Interviewer: The target is a carrier domain-containing protein from Streptomycetaceae, possibly just one domain of it: MNGRELLAQCVSAPGVLDSLTDDQDLREAGLNSGEIVLAVMRLEERLGRALDDDEIASVTTIAGIDALLRPAGGPTADTQDAA

The starting binder is a nanobody, numbered sequentially along its chain: QVQLQESGGGLVQPGSSLRLSCAASGFDILYGEDHWVRQAPGKGPEWVSSIKIKSGPINYATSVKGRFSISRDNPSKTLYLQMNSLRPEDSAVYYCAAIILIKTDGSEESFLYRGQGTQVTVSS

A model of the two together, with the target as the first chain:
């Protein structure tokens, strides 16, 4: 699962994610604070631990979420179809 | 030092009521957006309700609207969730979260705090 897929589970209108760049601030793009709280909780579930303050500060962009999901912090058994 | 502490969870029968409390220390919960979220074992987290600073709007998830009521007691810095007509699908760990927003022209800075959760189990 990547940051866009994680956020799609948190937002009421997933189509808004299609127009976002990875570096764009999620709240400026229209996500509300409740959707950010859900993203933190989903990340904590995936990582099996609570996020610290620095990690929570990273949950403001898709790139920040992707960084938290990378293998160094989380063993994602990828179903990637990368050629 | 900022802390949120949930309480009021328990084991109840369907149709029962519970009131959850979330006590804030180290900051003034009045100046934030306060949320209740929940997570059942094996499921993703679900947003339940929010209340914004002072006279801001109150919102509920469709699944709890009409049964749950969020409120905040400003003098005691306590957030509440009144849960009525509880159902087995309401069983979860309930967390309070506070987002303190500093808004300037065209930008916001926020700080997010979350408690450790309180267990609610609705079972016959």
């Amino acid at each position: 699962m990547n940051g866009r897929e994680l956020l799609a589970q948190c937002v009421s209108a997933p189509g808004v994610l299609d127009s976002l760049t990875d570096d764009q601030d999620l709240r400026e793009a229209g996500l509300n604070s409740g959707e950010i709280v859900l993203a933190v909780m989903r990340l904590e579930e995936r990582l099996g631990r609570a996020l610290d303050d620095d990690e929570i500060a990273s949950v403001t962009t898709i790139a920040g979420i992707d960084a938290l999901l990378r293998p160094a912090g989380g063993p994602t058994a990828d179903t990637q179809d990368a050629a | 030092q900022v802390q949120l502490q949930e309480s009021g969870g328990g084991l109840v029968q369907p149709g029962s009521s519970l009131r959850l409390s979330c006590a804030a220390s180290g900051f003034d919960i009045l100046y934030g957006e306060d949320h209740w979220v929940r997570q059942a074992p094996g499921k993703g987290p679900e947003w339940v309700s929010s209340i914004k600073i002072k006279s801001g709007p109150i919102n509920y998830a469709t699944s709890v609207k009409g049964r749950f009521s969020i409120s905040r007691d400003n003098p005691s810095k306590t957030l509440y969730l009144q849960m009525n007509s509880l159902r087995p699908e309401d069983s979860a760990v309930y967390y309070c979260a506070a987002i303190i927003l500093i808004k300037t022209d065209g930008s916001e800075e926020s700080f997010l705090y979350r408690g450790q959760g309180t267990q609610v189990t609705v079972s016959s």

Designer: All structures and changes in binding here are predictions, not measurements.

Interviewer: What happens with E33K in the binder's CDR1 and G106D in its CDR3?

Designer: The pair is predicted to impair binding, so the starting design remains the incumbent. Binder Glu33 hydrogen-bonds to target Ser33, while binder Gly106 has no stable partner. The variant cannot be placed reliably on the target. Lysine cannot accept a hydrogen bond as glutamate does, but either swap could be responsible.

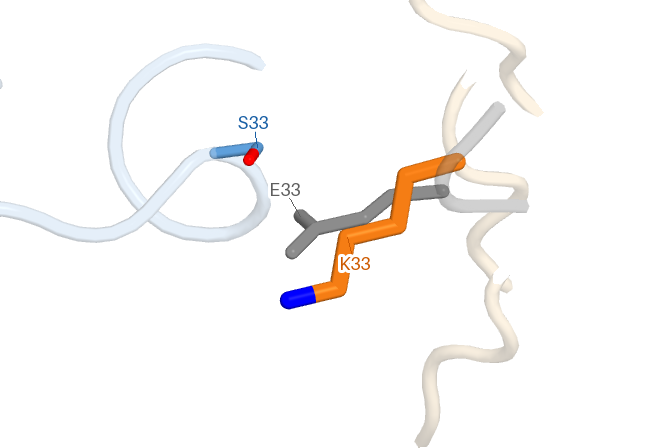
E33K beside target Ser33, with the old side chain gray, the new one orange and the target blue. In every panel, a dashed line is a polar contact in that particular model; the text counts only contacts that most of the models share.

Interviewer: What about E33V alone?

Designer: That is expected to reduce affinity, and it is dropped. Valine's side chain cannot hydrogen-bond to target Ser33, which may matter in this background, though no dependable model of the complex emerges to confirm it.

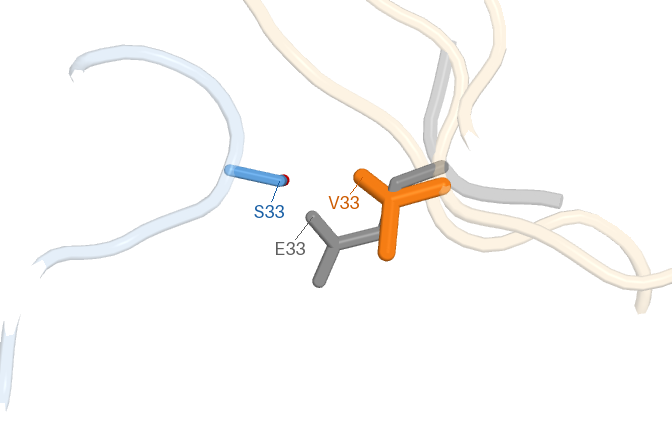
E33V next to target Ser33.

Interviewer: And E33D with A97D in CDR3?

Designer: These are also predicted to impair binding, and the incumbent stays. Binder Ala97 only grazes target Val37, and the new contacts are uncertain. Aspartate at 33 may fall short of target Ser33, while at 97 it may push a charge against a nonpolar surface.

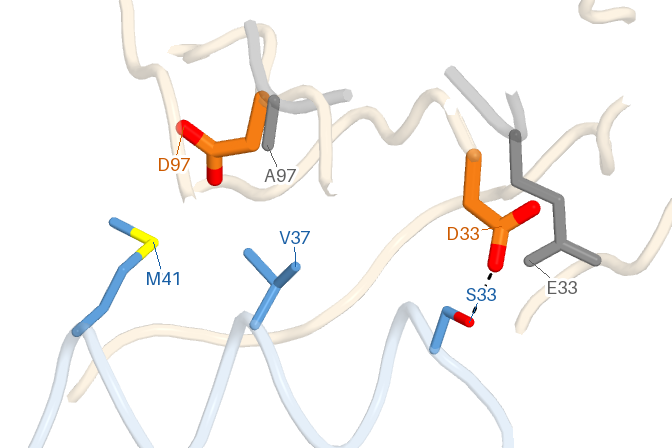
E33D and A97D with target Ser33, Val37 and Met41.

Interviewer: How do I99V and L101W, both in CDR3, fare?

Designer: They are predicted to improve binding and give a new incumbent. Binder Val99 keeps isoleucine's contact with target Ser33 but lets go of target Val37. Where binder Leu101 merely brushes target Arg27, tryptophan rests against both Arg27 and Ser33, and binder Leu112 gains target Ile36. A broad ring lying along arginine is a plausible benefit, although the swaps are not separated.

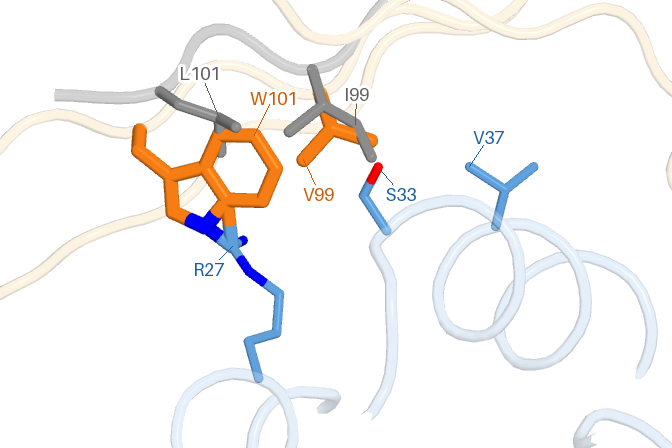
I99V and L101W with target Arg27, Ser33 and Val37.

Interviewer: What does S110L do, further along CDR3?

Designer: It is expected to enhance affinity and is carried forward. Binder Ser110 hydrogen-bonds to target Arg27. Leucine gives that up to lie against target Ile56, in a helix, and Thr60, in a loop. Burying nonpolar surface there seems to be worth more than the polar bond.

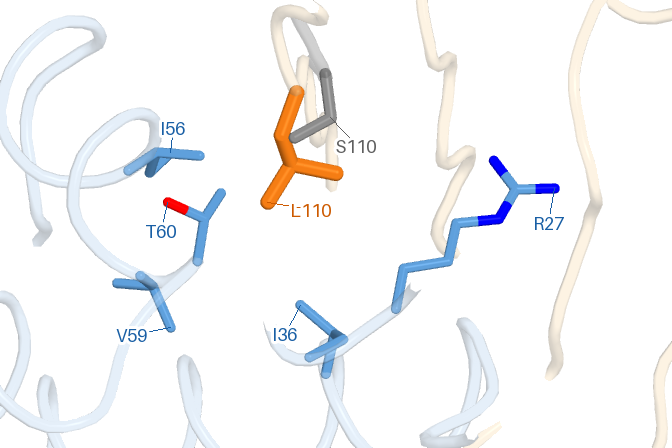
S110L among target Arg27, Ile36, Ile56, Val59 and Thr60.

Interviewer: Suppose W101L is combined with L110I?

Designer: Predicted binding is about the same, so the incumbent holds. Leucine at binder position 101 still meets target Arg27. Binder Ile110 keeps target Ile56 and exchanges Thr60 for Ile36 and Ala57, while binder Leu112 loses target Ile36. The gains and losses may roughly cancel.

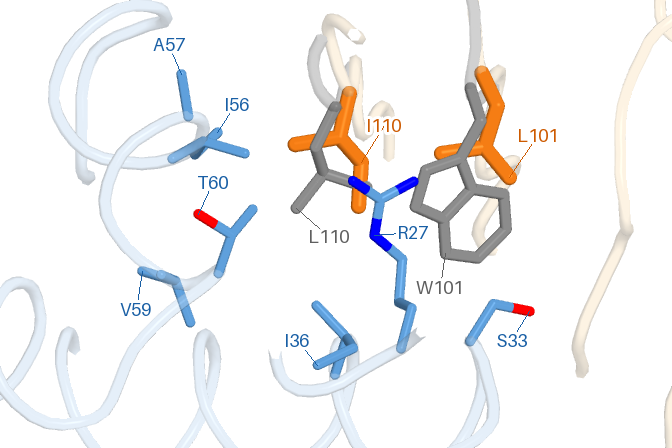
L110I and W101L with target Arg27, Ile36, Ile56, Ala57 and Thr60.

Interviewer: What comes of H35Y in CDR1, with A97T and L112D in CDR3?

Designer: They are predicted to impair binding severely and are discarded. In the incumbent, binder His35 hydrogen-bonds to target Ser33 and sits against Gly34, and binder Ala97 meets target Val37. Binder Leu112 covers target Ile36, Val37, Val40 and Ile56. The variant has no trustworthy bound arrangement. A charge on that greasy patch is probably costly, and the larger tyrosine and threonine may crowd the helix.

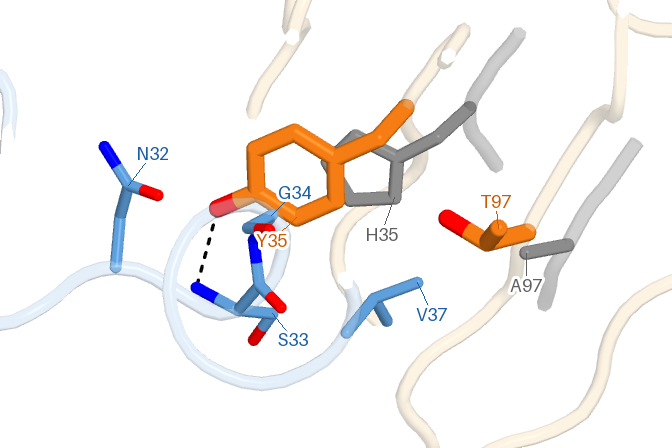
H35Y and A97T with target Asn32, Ser33, Gly34 and Val37.

Interviewer: And E33V again, now alongside L112V?

Designer: This combination is expected to enhance affinity and becomes the incumbent. Binder Val33 loses the hydrogen bond and only skims target Ser33, and binder Val112 retains just target Ile56. However, binder Trp101 and Leu110 both gain target Ile36, and Leu110 also reaches target Val59. Perhaps a smaller residue at 112 lets CDR3 settle closer. E33V alone is unfavorable in the starting design, so its effect may depend on its surroundings or be outweighed here.

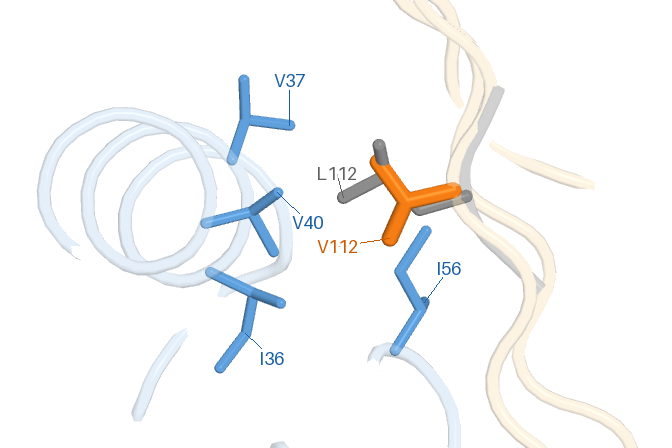
L112V with target Ile36, Val37, Val40 and Ile56.

Interviewer: What is the effect of D28T in CDR1?

Designer: Expected affinity is essentially unchanged, and the swap is not kept. Neither aspartate nor threonine makes a lasting contact with the target, which probably explains the indifference.

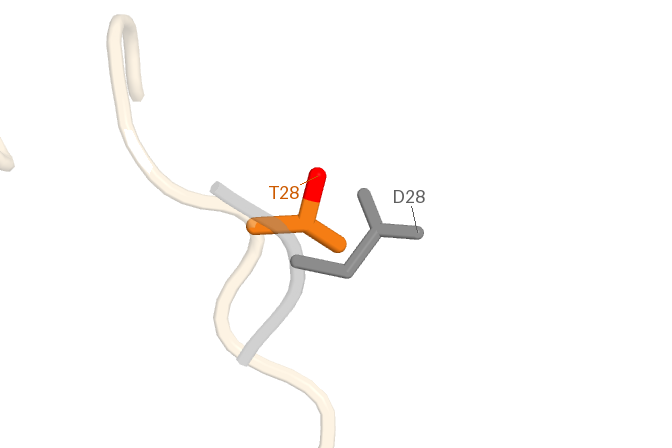
D28T, with no target residue near enough to be drawn.

Interviewer: How about V99Q with V112W?

Designer: A large reduction in affinity is expected, so both valines stay. Binder Val99 sits against target Ser33 and binder Val112 against target Ile56, but their replacements cannot be positioned with confidence. Tryptophan may be too bulky for its space, and glutamine may bury a polar group without a partner.

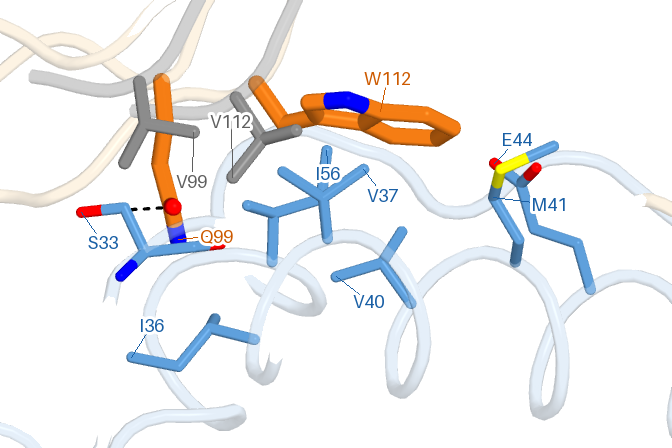
V112W and V99Q with target Ser33, Ile36, Val37, Val40 and Ile56.

Interviewer: What follows from K103Y and L110N in CDR3?

Designer: They are predicted to impair binding greatly, and neither is kept. Binder Lys103 hardly reaches target Arg27, and tyrosine finds no steady partner. Binder Asn110 turns to target Arg27, abandoning the patch of Ile36, Ile56, Val59 and Thr60 that leucine covers, and binder Trp101 loses target Ile36. A polar amide likely suits that largely hydrophobic patch poorly.

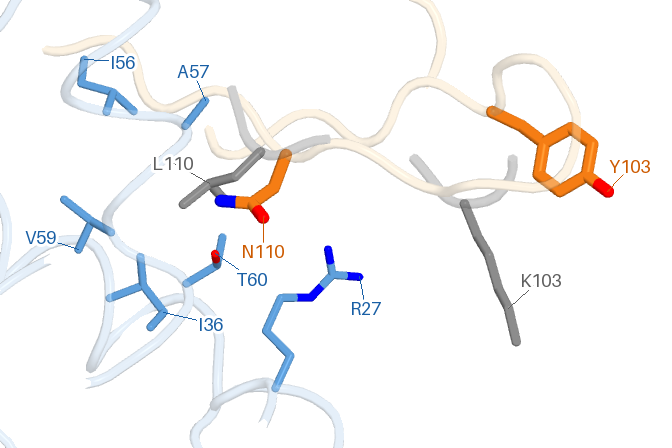
L110N and K103Y with target Arg27, Ile36, Ile56, Val59 and Thr60.

Interviewer: And L110I by itself?

Designer: It is expected to reduce affinity, so leucine remains. Isoleucine holds target Thr60 but loses Ile36, Ile56 and Val59, and a new contact between the binder's framework Val37 and target Leu38 does not compensate. The side chains are equal in size, so shape is the likely cause: isoleucine branches nearer the backbone. Its neutral showing earlier, with W101L and before Val33 and Val112, suggests the cost depends on context.

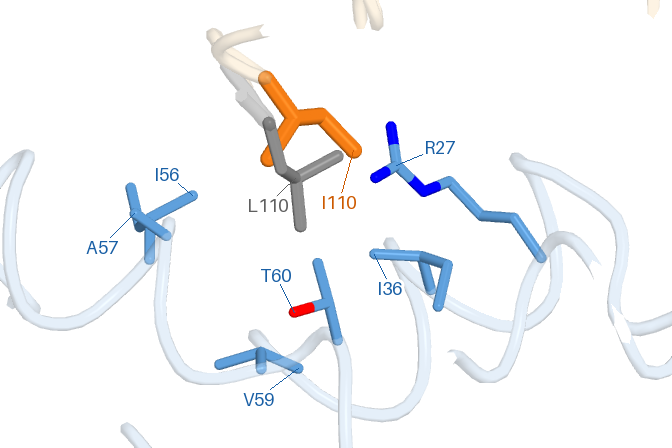
L110I among target Ile36, Ile56, Val59 and Thr60.

Interviewer: What do L110V and F111P do together?

Designer: They are predicted to impair binding sharply, leaving the incumbent in place. Binder Leu110 fills the hydrophobic patch while Phe111 only brushes target Ile56, and no reliable complex emerges for the variant. Valine may be too short to span the patch, and proline may bend the loop's backbone unfavorably.

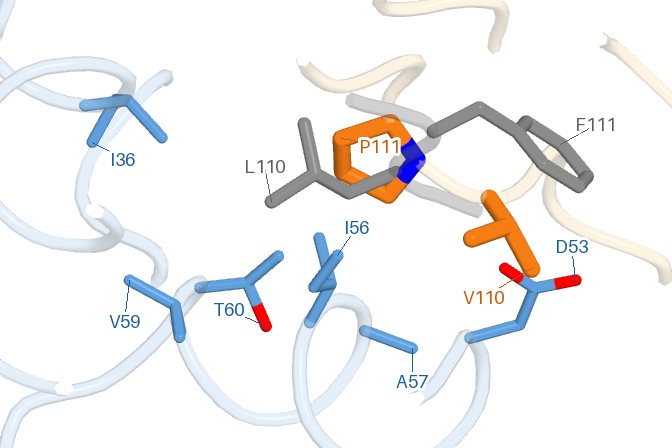
L110V and F111P with target Ile36, Asp53, Ile56, Val59 and Thr60.

Interviewer: And L110F with F111T at the same positions?

Designer: Those are expected to reduce affinity greatly and are dropped. Binder Phe110 keeps target Ile36, Ile56 and Thr60 and adds Arg27, but misses Val59. Binder Thr111 just skims target Asp53 and Ile56. Elsewhere, binder Val37 gains target Leu38, while binder Trp101 loses target Ile36. The ring may displace its neighbors, but the contacts do not fully explain so large a loss.

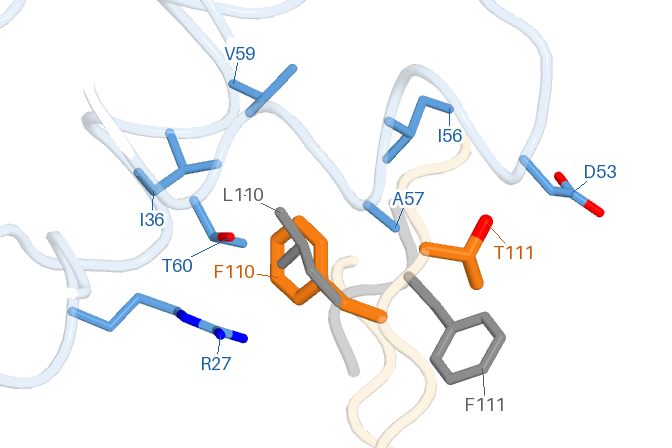
L110F and F111T with target Arg27, Ile36, Asp53, Ile56 and Thr60.

Interviewer: How does the variant with V33I, W101L and L110I compare?

Designer: It is predicted to impair binding heavily, so the incumbent stands. Binder Ile33, like valine, scarcely meets target Ser33. Binder Leu101 loses target Ile36 and most of its hold on Arg27, and binder Ile110 loses target Val59 and Thr60. The same two CDR3 swaps are neutral in an earlier incumbent, so the loop may now depend more on tryptophan and leucine, though V33I could contribute.

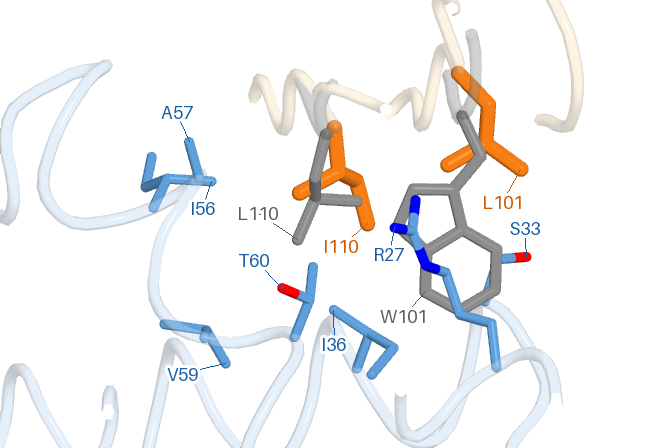
L110I and W101L with target Arg27, Ile36, Ile56, Val59 and Thr60.

Interviewer: What about A97S and E108D in CDR3?

Designer: They are predicted to leave binding much as it is and are not adopted. Binder Ser97 touches target Val37 as alanine does. Binder Asp108 forms a salt bridge with target Arg27 but, like glutamate, stays near the negative target Asp25. The bridge may be worth little, or be offset by the cost of burying serine's hydroxyl.

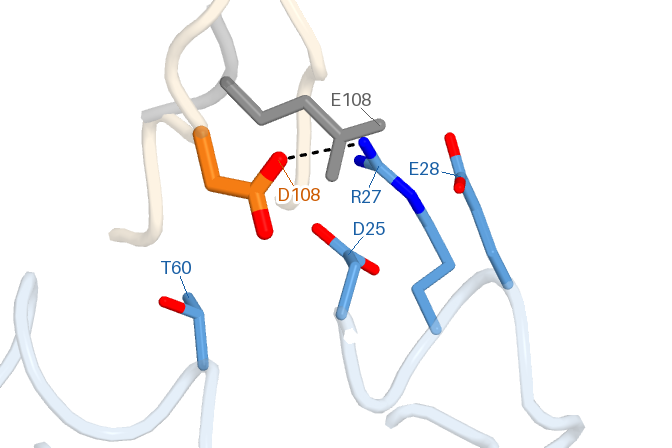
E108D with target Asp25, Arg27, Glu28 and Thr60.

Interviewer: And A97I with W101Q?

Designer: A steep reduction in affinity is expected, and the incumbent is unchanged. Binder Gln101 loses target Ile36 and only grazes Arg27. Binder Ile97 still meets target Val37, but the binder's own Val37 no longer does, and binder Leu110 comes off target Ile36 and Ile56. Extra bulk at 97 may prop the surfaces apart, while losing the ring removes packing.

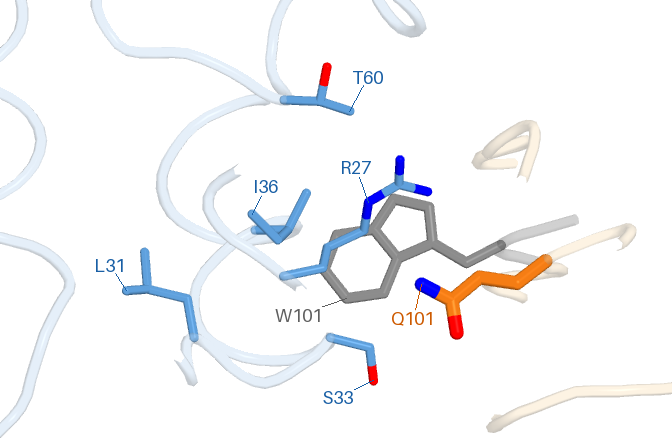
W101Q with target Arg27, Leu31, Ser33, Ile36 and Thr60.

Interviewer: What results from V33N, V99L and L110P?

Designer: This set is predicted to impair binding severely and is left behind. Binder Asn33 sits closer to target Ser33, and binder Leu99 extends from that serine to target Ile36 and Val37. Yet binder Val37 and Ala97 lose target Val37, and binder Pro110 trades target Ile36 and Val59 for Ala57. The new contacts seem to come at the expense of better ones, and proline may also distort the loop.

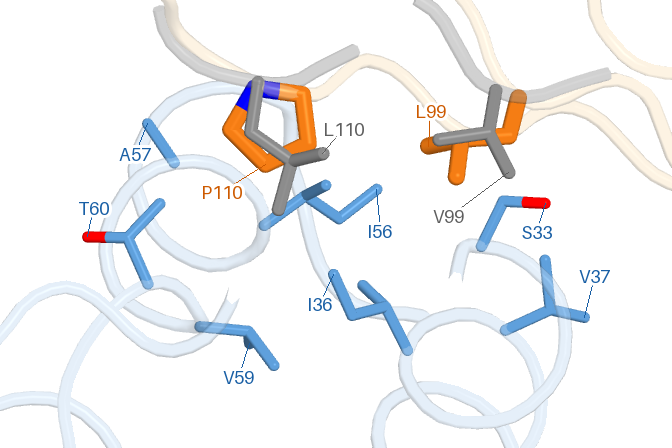
L110P and V99L with target Ser33, Ile36, Val37, Ile56, Ala57 and Val59.

Interviewer: How about D34E in CDR1, with I102E and F111K in CDR3?

Designer: Together they are predicted to improve binding, making this the incumbent. Binder positions 34 and 102 have no persistent target contact before or after. Binder Lys111 lightly touches target Ile56, as phenylalanine does, and also Asp53, whose opposite charge may attract it. Binder Glu109 gains target Ala57, and binder Glu108 is no longer close to target Asp25, though binder Trp101 loses target Ile36. Better charge matching may explain the gain, but no single swap can be credited.

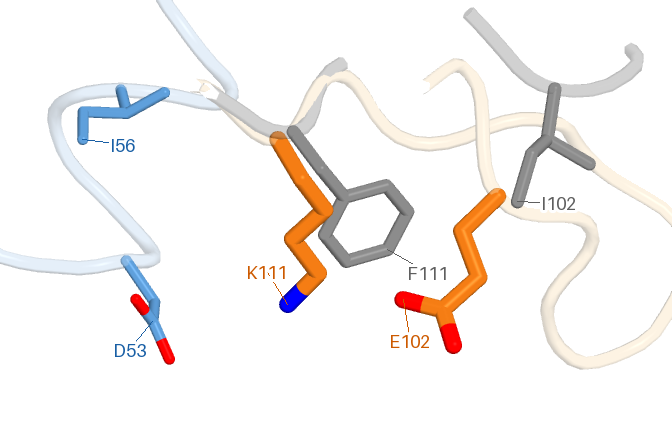
F111K and I102E with target Asp53 and Ile56.

Interviewer: Which design is best overall?

Designer: This incumbent, which carries E33V, D34E, I99V, L101W, I102E, S110L, F111K and L112V. Together they are expected to enhance affinity greatly over the start. Its sequence is: QVQLQESGGGLVQPGSSLRLSCAASGFDILYGVEHWVRQAPGKGPEWVSSIKIKSGPINYATSVKGRFSISRDNPSKTLYLQMNSLRPEDSAVYYCAAVIWEKTDGSEELKVYRGQGTQVTVSS

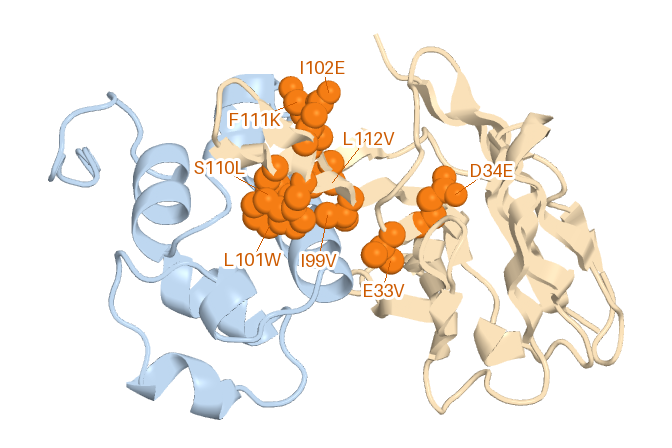
The whole final complex, with the target pale blue, the binder pale orange and side chains that differ from the start as orange spheres.

Interviewer: What does this target want from a binder?

Designer: The predictions favor a closely fitted hydrophobic CDR3. The clearest case is leucine at binder position 110, covering target Ile36, Ile56, Val59 and Thr60. They also favor a broad ring at 101 against target Arg27, which forms a salt bridge with binder Glu108. Compact side chains complete the fit: binder Ala97 on target Val37, Val99 on target Ser33, and Val112 on target Val40 and Ile56.

Outside CDR3, binder His35 hydrogen-bonds to target Ser33. The framework's Val37, Pro45, Trp47 and Tyr95 cover the target helix around Leu38 and Met41, while binder Gln39 and Arg114 pair with target Glu45 and Glu44, respectively. No variant changes those framework residues, so their value is inferred from contacts alone.

The predictions argue against polar residues, proline or a different shape at 110, bulk at 97 and 99, and charge or a large ring at 112, although most of that evidence comes from combined swaps.